# A nanobody against a Pedobacter response regulatory domain

The starting design was a 122-residue nanobody set against a helix and neighbouring strand of a response regulatory domain-containing protein from Pedobacter. All structures and binding outcomes here were computed, not measured.

Target: MGKKICLLEDDEGIREIIEMILTDEQYEVYGFSNIKDFMAFKDKGKQDLYLLDVRLPDGNGLLVCDDLKNDEATKKIPIMMMSAHAGLNEMKRNCKAEDFIAKPFDIFDLLKKVDYHLTNPH

Starting binder: EVQLVESGGGLVQPGGSLRLSCAASGFTISSYDMSWVRQAPGKGLEWIGRIETDGTTKYNPSLKSLVTISRDNSKNTLYLQMNSLRAEDTATYYCARLPPGGTSRSTGTRIWGQGTTVTVSS

Numbering is sequential along each chain, not by an antibody scheme. The binder's framework residues Val37, Leu45 and Trp47 covered a hydrophobic patch formed by target Ile17, Met20 and Ile21. Its Ser35 in CDR1, with Arg50 and Lys58 in CDR2, met the target's acidic Glu12 and Glu16. In CDR3, Ser104 made a backbone hydrogen bond to Gly31 of the target strand.

## The acidic face of the helix

In round 1, Leu98→Arg + Thr107→Asn made the binder superior to the starting design in predicted binding, and both edits were kept. Arg98 lay against target Glu16, as leucine had, while Asn107 gave up threonine's contact with target Glu28. A positive charge plausibly suited the acidic helix, although neither edit was tested alone.

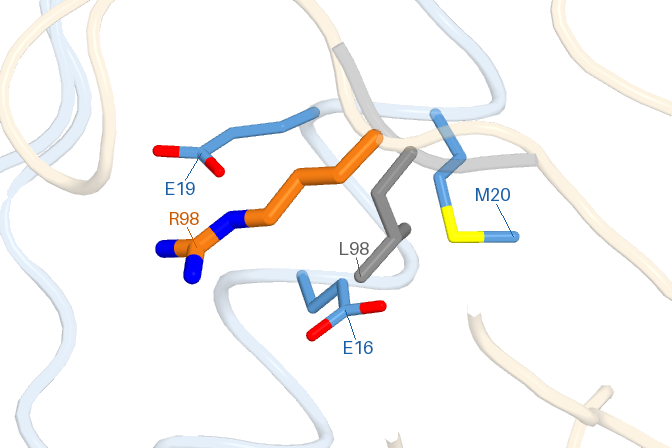
Leu98→Arg near target Glu16, Glu19 and Met20, with the old side chain gray, the new one orange and target residues blue. These views use one predicted model apiece and draw its polar contacts as dashes; the text goes by what most predictions agree on, which may be fewer bonds.

Round 2 tried Lys58→Tyr + Arg98→Lys, which was modelled as looser than the running best. Tyr58 only grazed target Glu12, where lysine had formed a salt bridge. Lys98 still rested on target Glu16, but the backbone bonds from binder Ser104 and Ser106 to target Gly31 and Val29 disappeared. Either edit could have been responsible.

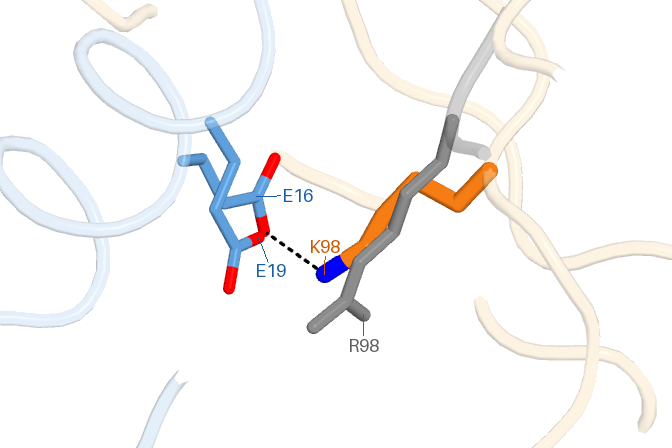
Arg98→Lys beside target Glu16 and Glu19.

Computed binding after Arg50→Ile + Thr103→Phe, in round 3, was worse than that of the running best. Isoleucine could not replace arginine's salt bridges to target Glu12 and Glu16, and Phe103 found no stable contact where threonine had made only faint ones. Both backbone bonds to the strand were again lost. A new bridge from binder Arg98 to target Glu12 apparently did not compensate.

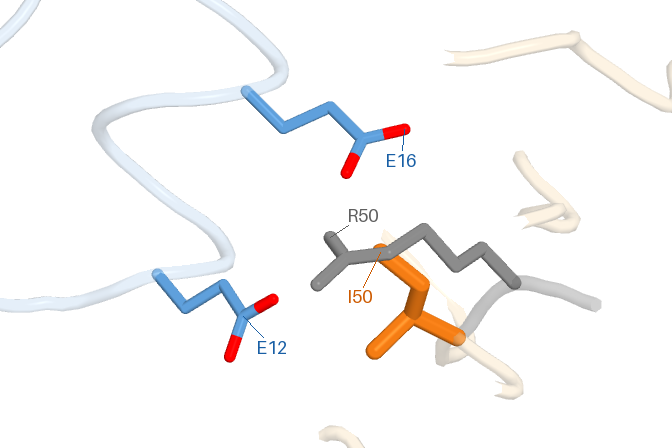
Arg50→Ile beside target Glu12 and Glu16.

## Along the helix and onto the strand

With Arg105→Ile + Arg110→Asn applied in round 4, predicted binding went up, and both edits were carried forward. Position 105 leaned on target Tyr30 before and after. Arg110, however, had scarcely reached target Asp24, whereas Asn110 hydrogen-bonded to target Thr23, Asp24 and the backbone of Met20. A short amide can both donate and accept hydrogen bonds, making this network the likelier source of the gain.

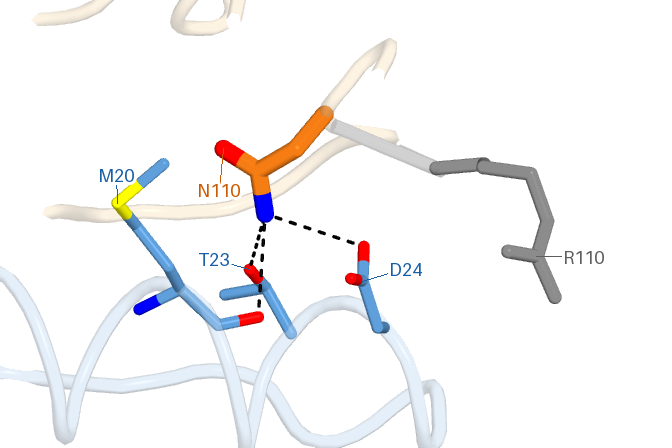
Arg110→Asn among target Met20, Thr23 and Asp24.

In round 5, Arg98→Met + Ile105→Thr made the binder far inferior to the running best in predicted binding. Arg98 had by now formed a salt bridge with target Glu19, and Ile105 had covered target Tyr30. The variant could not be placed reliably on the target, so the loss of charge at 98 was only a possible explanation.

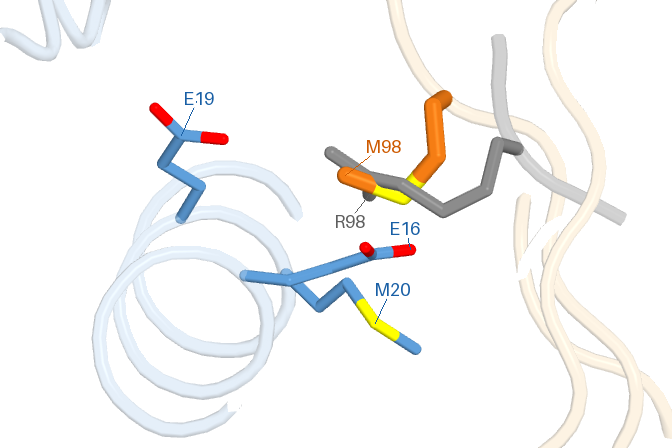
Arg98→Met with target Glu16, Glu19 and Met20.

Round 6 brought Ser35→Ile + Arg50→Tyr, predicted to be far looser than the running best. No dependable binding arrangement emerged. The edits removed a hydroxyl bonded to target Glu16 and a charge paired with target Glu12 and Glu16, presumably leaving these carboxylates poorly matched by bulky neutral groups.

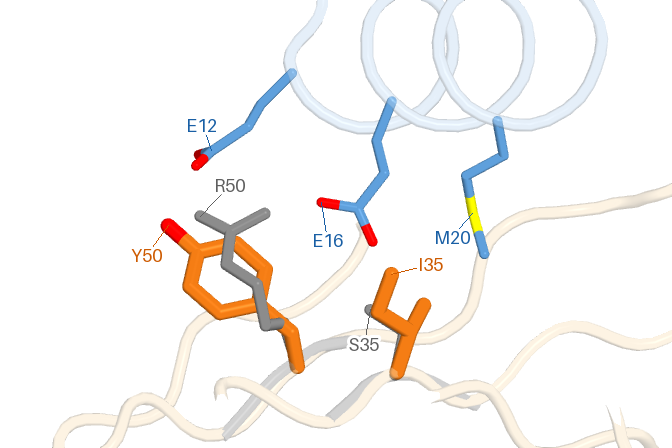
Ser35→Ile + Arg50→Tyr, laid onto the earlier design's pose, with target Glu12, Glu16 and Met20.

Modelled binding after Asn110→Val, in round 7, was worse than that of the running best. Valine preserved the contact with target Met20, but its side chain could make none of asparagine's hydrogen bonds. This single edit suggested that the site needed polar bonding as well as packing.

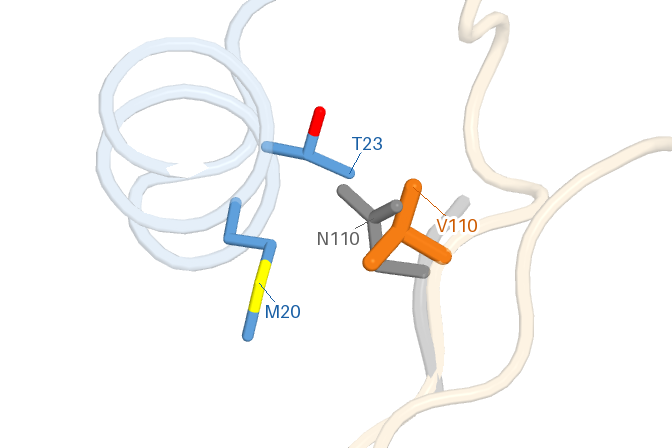
Asn110→Val near target Met20 and Thr23, with the old binder laid onto the new pose.

When Lys58→Arg was applied in round 8, expected binding rose, and the edit was retained. Arginine kept the salt bridge to target Glu12 and also packed against that residue, perhaps because its flat guanidinium group offered more surface. Farther away, binder Asn110 gained packing and a backbone hydrogen bond with target Asp24.

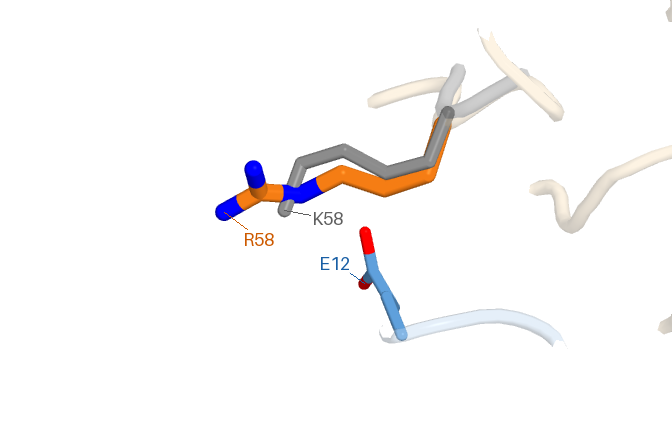
Lys58→Arg beside target Glu12.

In round 9, Ser35→Thr + Asn110→Gln left the binder inferior to the running best in computed affinity. Thr35 maintained the hydrogen bond to target Glu16. Gln110 still touched target Met20 but lost asparagine's hydrogen bonds, and binder Trp112 lost its bond to target Asp24. One extra methylene may have pushed the amide out of register, though a cost from Thr35 could not be excluded.

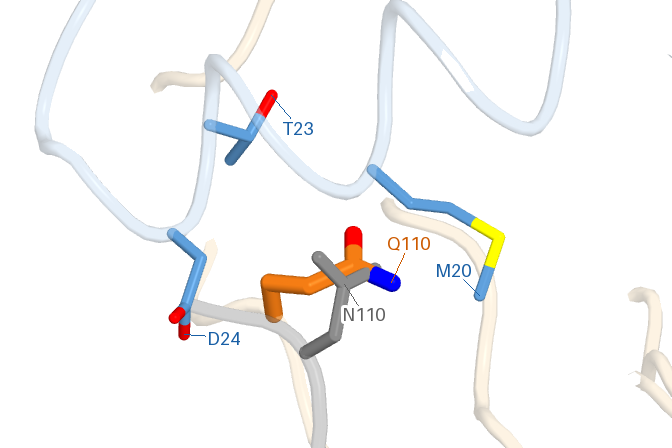
Asn110→Gln with target Met20, Thr23 and Asp24.

## CDR3 between helix and strand

Round 10 paired Arg98→Leu + Ser106→Asn, and the prediction was far looser binding than for the running best. Leucine still lay against target Glu16 and Met20, but arginine's salt bridges to target Glu16 and Glu19 were gone. Asn106 held its backbone bond to target Val29 while trading contact with target Glu19 for a hydrogen bond to Thr23. The missing charge seemed the likelier cause.

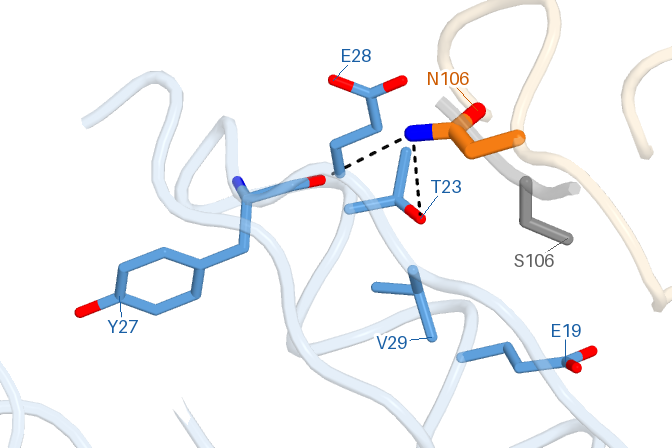
Ser106→Asn with target Glu19, Thr23, Tyr27, Glu28 and Val29.

Predicted binding after Arg98→Leu + Asn110→Arg, in round 11, was far worse than that of the running best. Both positions had returned to their starting residues, forfeiting the salt bridges at 98 and the hydrogen bonds at 110. Arg110 did bridge to target Glu19, and hydrophobic contacts grew elsewhere, but these were evidently poor substitutes.

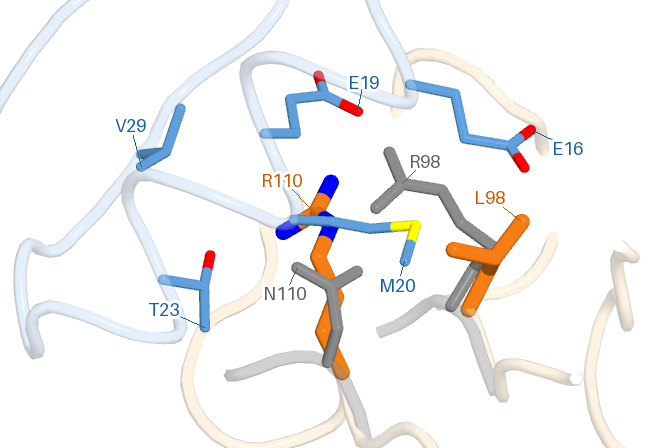
Arg98→Leu + Asn110→Arg near target Glu16, Glu19, Met20 and Thr23, with the old binder laid onto the new pose.

With Ser104→Pro + Asn110→Arg in round 12, computed binding fell steeply. The binder shifted, Pro104 lost the backbone bond to target Gly31, and Arg110 merely brushed target Asp24. Proline lacks an amide hydrogen and restricts the backbone, so the pair probably disturbed the strand and helix contacts together.

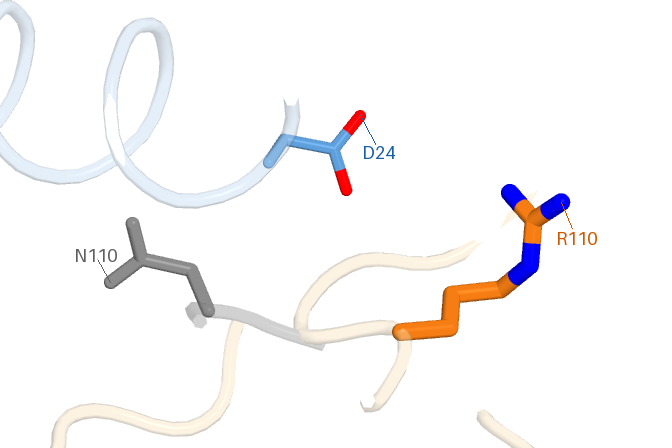
Asn110→Arg near target Asp24, with the old binder laid onto the new pose.

In round 13, Ile105→Arg + Thr109→Arg made the binder superior to the running best in modelled binding, and both edits were adopted. The restored Arg105 kept isoleucine's packing against target Glu28 and Tyr30 and added a salt bridge to Glu28. Arg109, like threonine, made only glancing contacts, while binder Gly108 gained a backbone hydrogen bond to target Thr23. Added positive charge near an acidic surface may have helped at either position.

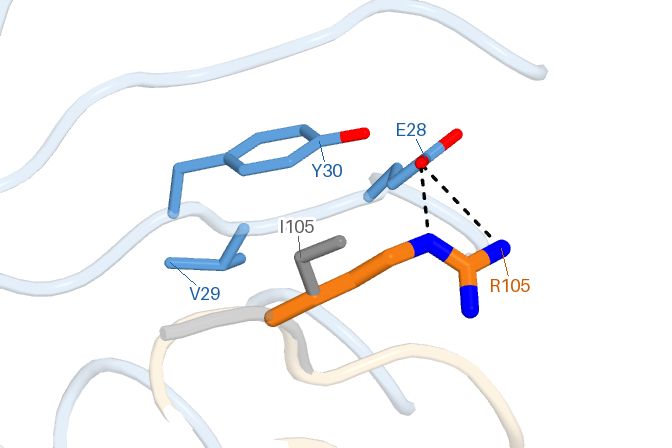
Ile105→Arg beside target Glu28, Val29 and Tyr30.

## The glutamate pair and the strand edge

Round 14 tested Arg50→Pro, predicted to be far looser than the running best. The salt bridges to target Glu12 and Glu16 vanished with no lasting contact in their place, and CDR3 lost hydrogen bonds to target Thr23. This edit isolated the importance of position 50, although proline may have distorted the backbone as well as removing the charge.

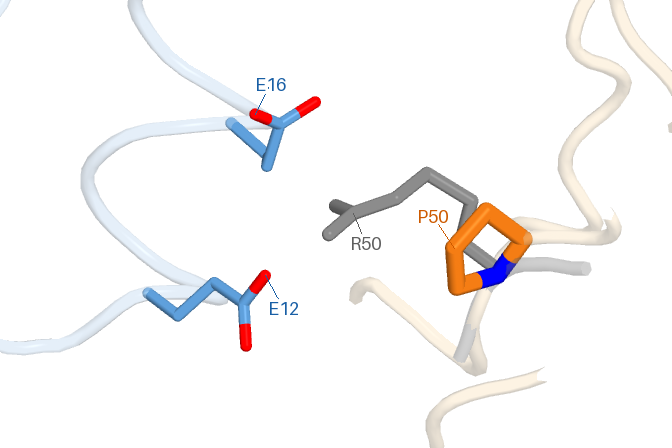
Arg50→Pro with target Glu12 and Glu16.

Expected binding after Ser104→Met + Gly108→Asn, in round 15, was far worse than that of the running best. The edited positions lost their backbone bonds to target Gly31 and Thr23, respectively. Binder Arg105 also parted from target Glu28, and binder Ser106 lost its bond to target Val29. Larger side chains may have kept the loop from lying along the strand.

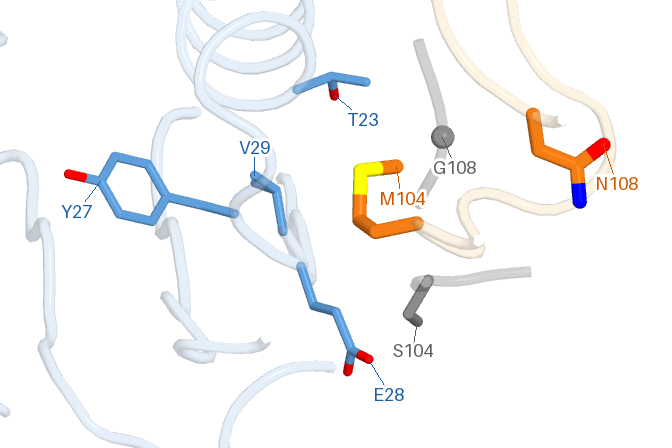
Ser104→Met + Gly108→Asn near target Thr23, Tyr27, Glu28 and Val29, with the old binder laid onto the new pose.

When Asn107→Arg was applied in round 16, predicted binding stayed about flat, and the edit was not kept. Arginine rested against target Glu28 just as asparagine had. Placing opposite charges close together did not in itself produce a salt bridge.

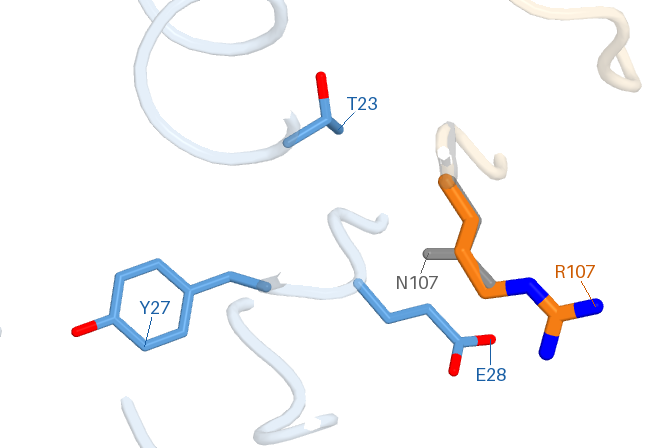
Asn107→Arg with target Thr23, Tyr27 and Glu28.

## The interface as a whole

The best design came from round 13 and differed from the start by Lys58→Arg + Leu98→Arg + Thr107→Asn + Thr109→Arg + Arg110→Asn. It was predicted to bind far better than the starting design, with a confidently modelled interface.

Final binder: EVQLVESGGGLVQPGGSLRLSCAASGFTISSYDMSWVRQAPGKGLEWIGRIETDGTTRYNPSLKSLVTISRDNSKNTLYLQMNSLRAEDTATYYCARRPPGGTSRSNGRNIWGQGTTVTVSS

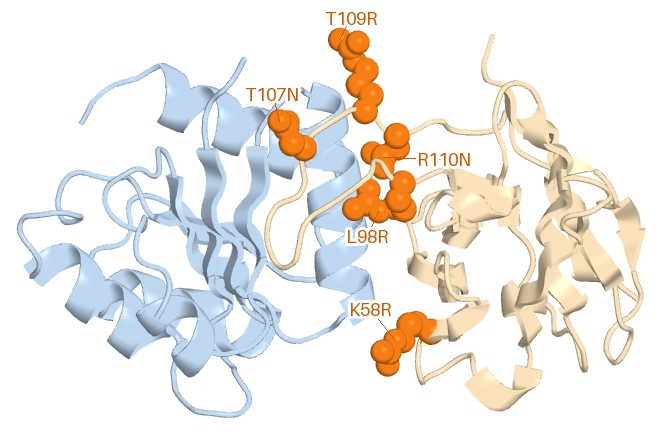
The final complex, with the target pale blue, the binder pale orange and side chains that differ from the start as orange spheres.

The predictions favored a binder that met this target's glutamates with arginines: Arg50 bridging target Glu12 and Glu16, Arg98 bridging target Glu16 and Glu19, and Arg105 pairing with target Glu28. Arginine was also preferred at 58, although in the final model it only packed against target Glu12. The binder's Val37, Leu45, Trp47 and Trp112 supplied hydrophobic cover around target Ile17 and Met20, and its small, polar Ser35 bonded to target Glu16.

Near target Thr23 and Asp24, the models preferred the short amide of Asn110, with compact Ser104, Ser106 and Gly108 making backbone bonds to the strand and helix. Positions 107 and 109 had no clearly established role. The changes to avoid, on these predictions and often on the evidence of paired edits, were neutral residues at 50 or 98, longer or nonpolar side chains at 110, proline at 104, and added bulk at 104 and 108.